The target was the bacterial putative pre-16S rRNA nuclease.

Target sequence: MGRVLGIDYGDSRIGLAMSDPIKIIASPFKTIRNEGNEKCLQVFQSLIKEKDVEAIVVGLPIGLKGQETAQTKKVREFVNLLYALKLPIHLEDERLSSVSAEKSMIQQNIKTGHNKGLIDQRAAAIILQQFLDKQNR

Starting minibinder: SRREKEIFERYKKIVEYLAENGADEEFILEMVEFMLREKGYSEKTIKNVLKMIKKYAKKVLKELQ

Here is the predicted structure of the unmutated complex.
Amino acid sequence: MGRVLGIDYGDSRIGLAMSDPIKIIASPFKTIRNEGNEKCLQVFQSLIKEKDVEAIVVGLPIGLKGQETAQTKKVREFVNLLYALKLPIHLEDERLSSVSAEKSMIQQNIKTGHNKGLIDQRAAAIILQQFLDKQNR
Amino acid sequence: SRREKEIFERYKKIVEYLAENGADEEFILEMVEFMLREKGYSEKTIKNVLKMIKKYAKKVLKELQ
């Protein structure tokens, strides 16, 4: 039984979530700094091995009208990098009102200061949970 | 109600898992609310179930301290 890694990509930080081994429940896992392609791949390769990851889910921030934005393109480029990991990669549409609304509420609920990384990893968990719920229908 | 308690029972393990993985009460409630909305429950049902979830989350988090 393998886990699913959820990713909320950002320019400065990347939020990570991890599923349980039977792919029912997503949990916030960690936030890493986005220090470039080579370092990100090394982190993901280590996590895949350490946590027995068998699939990856990446949030895709499409514009509300379905348009490609600059952030959409950055995420797609990031996803192209992930193909080197040789695991299935799934894109989860962030336009769904529940995902977008939850990301906004998470940001409002985390008070100012020291824990902006929690916003990113919690967003990754919501993205991953949406994917898991669809698979478990 | 009886139905709302049955729904609550389905989510107890999710509360436990999130708490064990370091989530606070606020996030546990947000995640469970998200999942309930994805299932299509009414606002009334979600609100009543979340009251039970909140009580249970507080219990689980206290036991983990």

All structures and binding effects described here were predicted by computation, not measured.

## Candidate 1: E6I+L18Y+F34Y

Put simply, E6I+L18Y+F34Y was predicted to make the binder stick far less tightly than the starting design. The binder's Leu18, in helix 1, had rested against target Ile25 and Ser27, while its Phe34, in helix 2, lay among target Ser98, Glu102, Ile126, Gln129 and Gln130. Binder Glu6 had no lasting contact.

The variant could not be placed reliably on the target. Either tyrosine may have crowded its site, but neither was tested alone. The starting design remained the incumbent, the best so far.

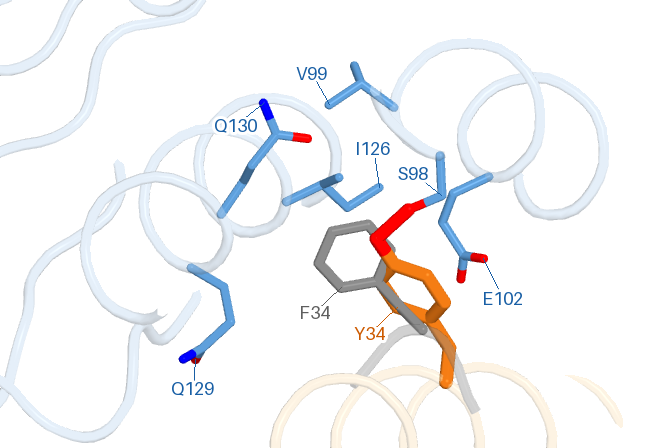
F34Y beside target Ser98, Glu102, Ile126 and Gln130, with the old side chain gray, the new one orange and target residues blue. These views use one predicted model apiece and draw its polar contacts as dashes; the text goes by what most predictions agree on, which may be fewer bonds.

## Candidate 2: L18N

As a variant of the incumbent, L18N was a far weaker predicted binder. It replaced the hydrophobic leucine lying against target Ile25 and Ser27 with a small polar amide, and no convincing complex emerged. In this sequence background, asparagine apparently could not make up for the lost packing.

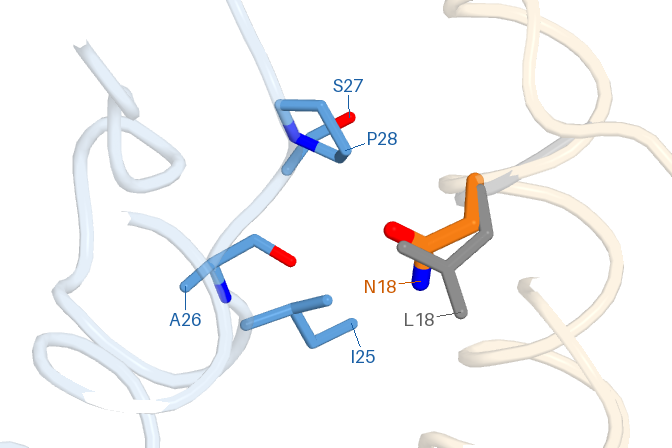
L18N laid onto the incumbent's pose, near target Ile25, Ala26, Ser27 and Pro28.

## Candidate 3: Y17L+F34L+E38N

Here was the deal with Y17L+F34L+E38N: its modelled binding was far worse. Binder Tyr17 had hydrogen-bonded to the backbone of target Asp20 and touched Ile25 and Ser27, while binder Glu38 had hydrogen-bonded to target Ser98. The variant had no dependable binding position. Losing the aromatic rings at 17 and 34 plausibly removed too much contact surface, though the three effects could not be separated.

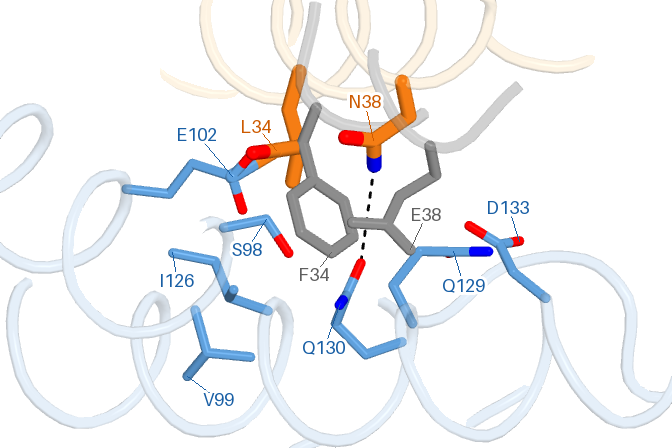
F34L and E38N with target Ser98, Glu102, Ile126, Gln130 and Asp133.

## Candidate 4: E30L

E30L was expected to improve binding, and it became the incumbent. Glu30, in the binder's second helix, had hydrogen-bonded to target Asn109 but sat close to the negatively charged target Glu102. Leu30 instead nestled against target Ser104 and Ile126.

Relieving the repulsion and adding hydrophobic contact probably outweighed the loss of both the hydrogen bond and binder Phe34's contact with target Ser98.

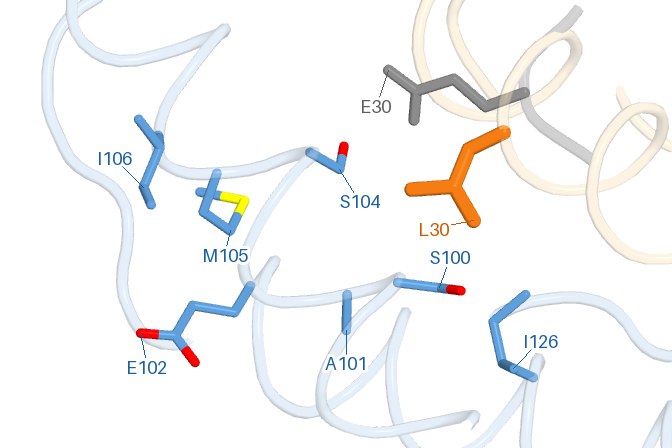
E30L among target Glu102, Ser104, Met105, Ile106 and Ile126.

## Candidate 5: I14F+F27I+F34W

The computed verdict on I14F+F27I+F34W was a severely impaired binder. In the incumbent, Ile14 touched target Ile25, Phe27 lay against target Pro28 and Arg122, and Phe34 met target Ile126, Gln129 and Gln130. All three replacements were hydrophobic, yet the complex became uncertain, suggesting that size and shape mattered at one or more of these sites.

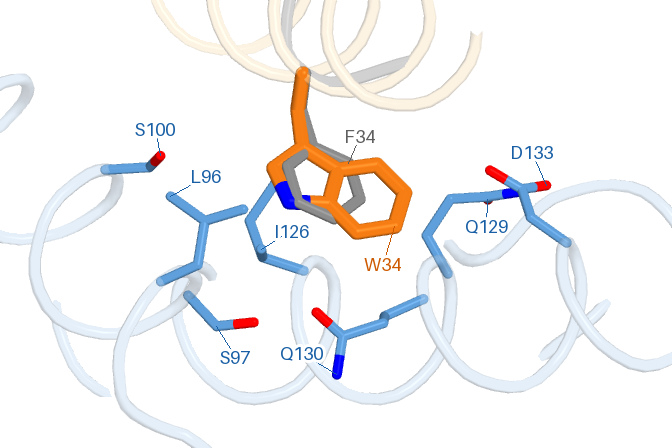
F34W superimposed on the incumbent's pose, near target Ile126, Gln129 and Gln130.

## Candidate 6: Y17G+E26L+F34H

Relative to the incumbent, Y17G+E26L+F34H greatly weakened the predicted association. Glycine removed the ring that had covered target Asp20 and Ile25, and it also tends to loosen helices. Leucine could not keep binder Glu26's salt bridge to target Arg122, and histidine offered target Ile126 a smaller, more polar ring. Any of these could have contributed, and there was no trustworthy structure to distinguish them.

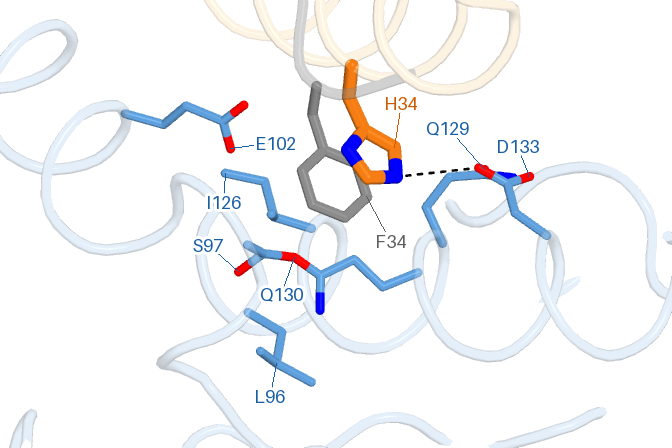
F34H with target Glu102, Ile126, Gln129 and Gln130.

## Candidate 7: D24N+E38V

In short, D24N+E38V made the binder's modelled grip much looser, leaving its placement unresolved. Asp24, in the loop between the binder's first two helices, had formed a salt bridge with target Arg122, whereas binder Glu38 only grazed target Gln130 and Asp133. Neutralizing Asp24 was a likely cause, although valine's poor fit to helices may also have counted.

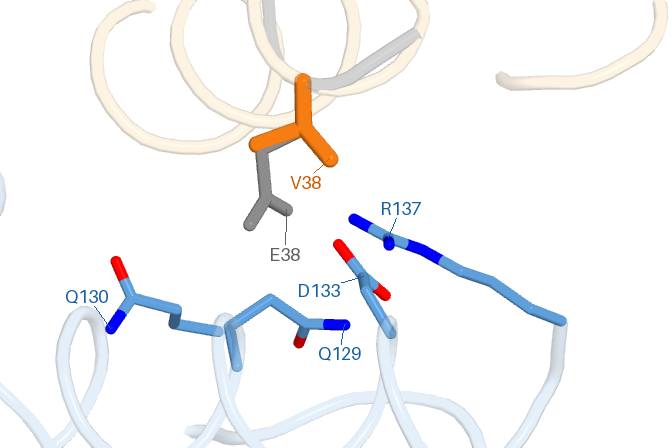
E38V laid onto the incumbent's pose, beside target Gln129, Gln130, Asp133 and Arg137.

## Candidate 8: F27L+L30F+F34Y

F27L+L30F+F34Y came out as a much weaker predicted binder than the incumbent. These positions ran along one face of binder helix 2, with Phe27 meeting target Pro28 and Arg122, and Leu30 and Phe34 sharing target Ile126. No reliable bound arrangement was found. Shrinking one side chain while enlarging the other two may have spoiled the fit of that face.

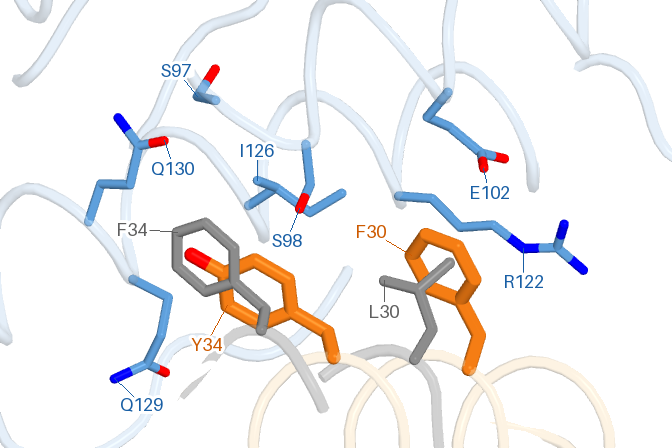
F34Y and L30F with target Glu102, Arg122, Ile126 and Gln130.

## Candidate 9: I14V+L18V+E38D

The story with I14V+L18V+E38D was that it bound worse in the prediction. Binder Val14 still reached target Ile25, but Val18 only brushed the target strand from Ile25 to Ser27, where leucine had sat snugly. Binder Asp38 put its negative charge near target Asp133.

Thinner packing and repulsion probably cost more than was gained when binder Tyr17 recovered its hydrogen bond to the backbone of target Asp20.

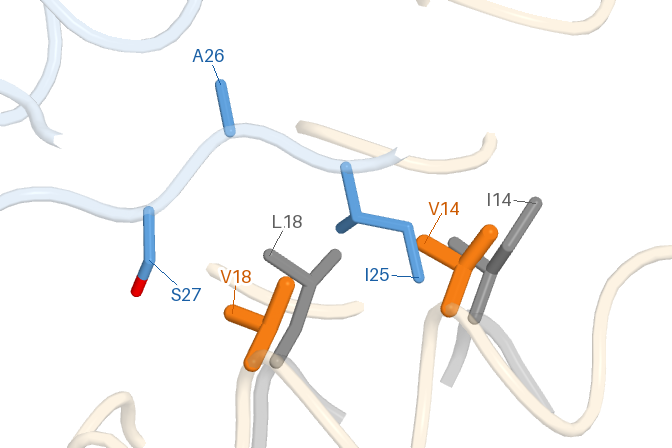
L18V and I14V beside target Ile25, Ala26 and Ser27.

## Candidate 10: E26P+F34L

E26P+F34L was expected to weaken binding. Binder Glu26 had touched target Gln108 and paired with Arg122, while Pro26 made no persistent contact. Binder Leu34 kept target Ile126 and picked up Glu102, but lacked phenylalanine's contacts with Gln129 and Gln130.

Elsewhere on the binder, Phe27 gained target Ile126 and Glu38 formed a salt bridge with target Arg137, while Leu30 lost target Ile126 and Met31 lost target Ala125. Helix 2 seemed to have settled into a poorer fit.

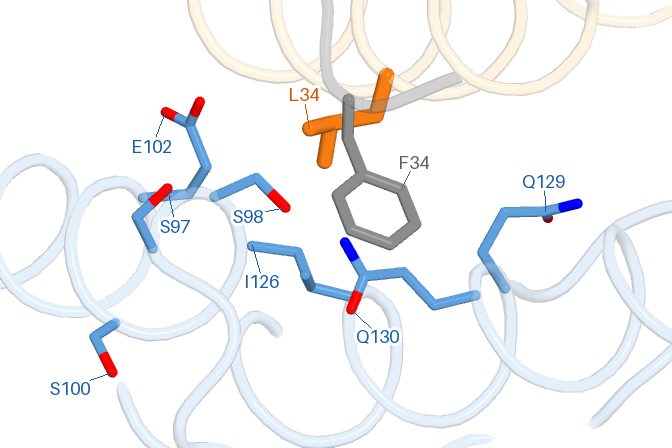
F34L among target Glu102, Ile126, Gln129 and Gln130.

## Candidate 11: N21P

For N21P, the predicted verdict was a badly impaired binder with no well-defined position on the target. Binder Asn21 had only skimmed target Ser27, so lost contact hardly explained the drop. Proline lacks the backbone hydrogen that a helix uses for bonding, and it may have distorted the end of helix 1.

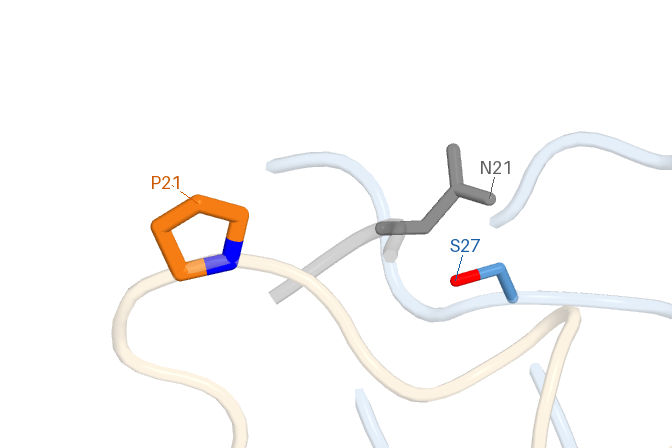
N21P superimposed on the incumbent's pose, next to target Ser27.

## Candidate 12: K13R+L18N+E38N

Compared with the incumbent, K13R+L18N+E38N strengthened the computed association, and all three mutations were carried forward. Binder Arg13 leaned on target Ile25, where lysine had made no stable contact. Asn18 gave up leucine's contact with target Ile25 but hydrogen-bonded to target Ser27 and the Ala26 backbone. Binder Asn38 bonded to target Gln130, and binder Leu30 gained contact with target Glu102.

L18N alone had fared very poorly, as had the earlier combination containing E38N. Here Leu30 and Arg13 were present, with Tyr17 and Phe34 intact. The amides may have needed those surroundings to line up with their partners, but no single mutation could claim the gain.

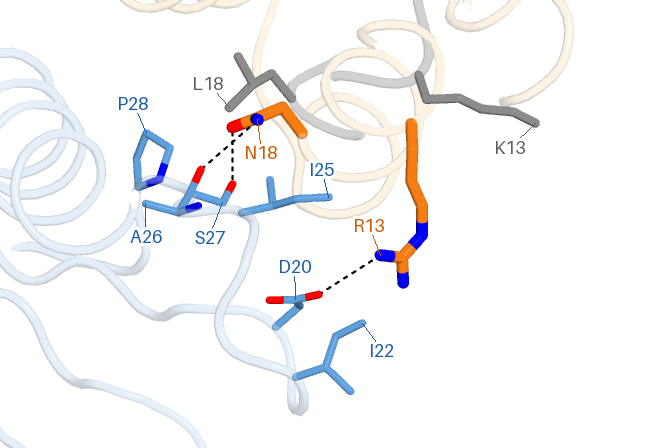
L18N and K13R with target Asp20, Ile25, Ala26 and Ser27.

## Candidate 13: E4D+N18Q

Put simply, E4D+N18Q was predicted to make the binder stick more tightly, and it took over as incumbent. Binder position 4 had no regular target contact before or after. Gln18 kept the hydrogen bonds to target Ser27 and the Ala26 backbone. Binder Asn38 added a hydrogen bond and packing with target Asp133, while binder Tyr17 lost touch with target Ser27.

Glutamine's extra reach may have let the binder sit more comfortably, though an indirect effect of E4D could not be excluded.

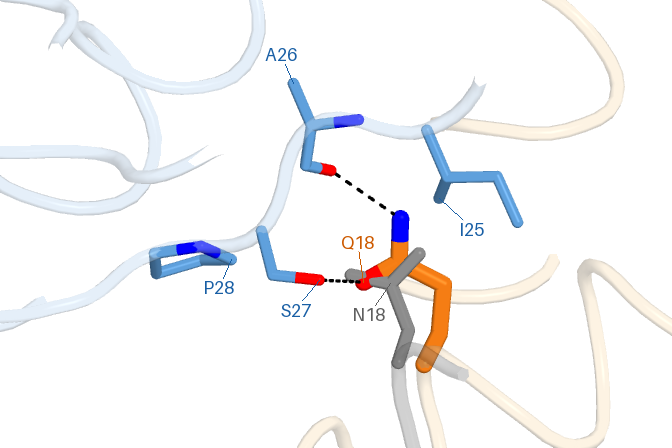
N18Q beside target Ile25, Ala26, Ser27 and Pro28.

## Candidate 14: Q18I

As a variant of the new incumbent, Q18I was a weaker binder in the model. Binder Ile18 and Met35 both gained contact with target Ile25, but isoleucine's side chain could not hydrogen-bond to target Ala26 or Ser27. In this background, those bonds were apparently worth more than the extra hydrophobic packing.

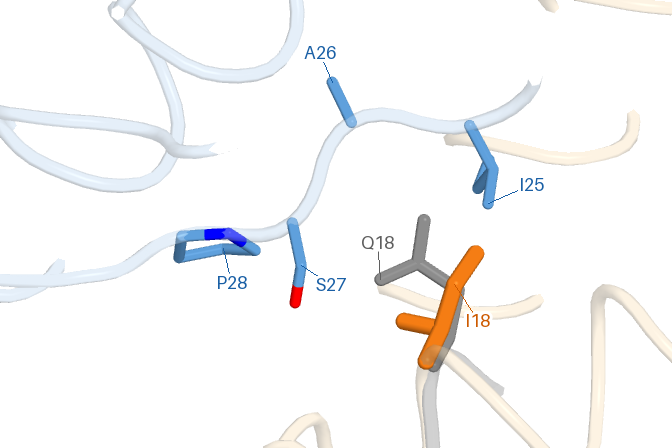
Q18I next to target Ile25, Ala26, Ser27 and Pro28.

## Candidate 15: M35N

With M35N, the upshot was far worse predicted binding. Met35, in binder helix 2, had rested on target Gln129, and the variant yielded no credible complex. That modest contact did not fully explain the drop. The shorter, polar asparagine may also have unsettled the helix or the binder's own packing.

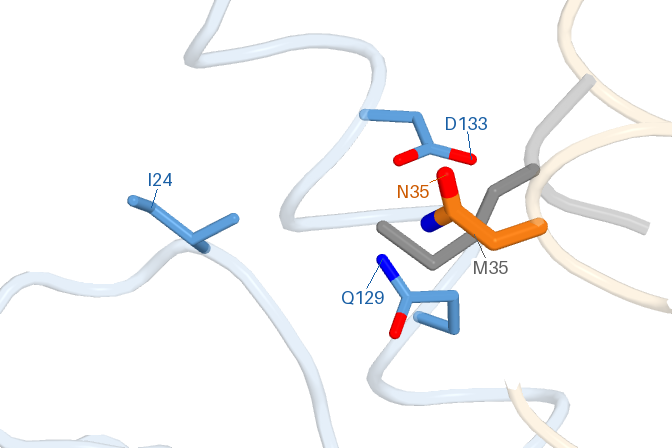
M35N with target Ile24, Gln129 and Asp133.

## Candidate 16: D24W+M35N+N38K

D24W+M35N+N38K was expected to weaken binding sharply, and its bound position was uncertain. Tryptophan removed the charge that had paired with target Arg122, while lysine replaced the compact amide bonded to target Gln130 and Asp133. Because M35N had been so damaging alone, the result said little about either companion, except that together they did not rescue it.

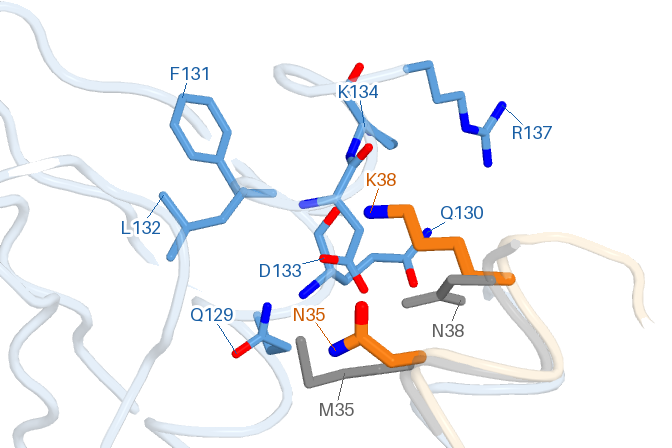
N38K and M35N laid onto the incumbent's pose, near target Gln129, Gln130, Asp133 and Arg137.

## What the target wanted

The best design was candidate 13, which carried E4D+K13R+L18Q+E30L+E38N relative to the start. It was predicted to bind far better than the starting design, with a confidently modelled interface.

Final sequence: SRRDKEIFERYKRIVEYQAENGADEEFILLMVEFMLRNKGYSEKTIKNVLKMIKKYAKKVLKELQ

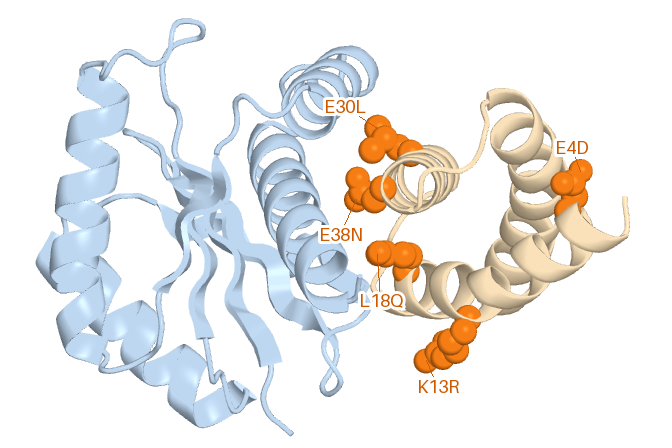
The whole final complex, with the target pale blue, the binder pale orange and side chains that differ from the start as orange spheres.

The predictions favored a hydrophobic face on binder helix 2, made of Phe27, Leu30, Met31, Phe34 and Met35, covering the target surface around Ile126 and Gln129. Leucine at 30 was the only gain isolated by a single mutation, and it ended up against target Glu102, Met105, Ile106 and Ile126. Every candidate that replaced Phe27 or Phe34 lost ground, though always with other mutations present.

Along the target strand, the favored helix 1 placed Ile14 and Tyr17 against target Ile25. Binder position 18 depended on context: leucine beat asparagine at the start, but the best design used glutamine to hydrogen-bond with target Ala26 and Ser27. That design also paired an acidic Asp24 with target Arg122, and a neutral amide, Asn38, with target Gln130 and Asp133.

The predictions argued against proline at binder position 21, asparagine at 35 and an acidic side chain crowding target Glu102. Less directly, they also discouraged placing an acid near target Asp133, removing the binder's charge at 24 or resizing its interface aromatics.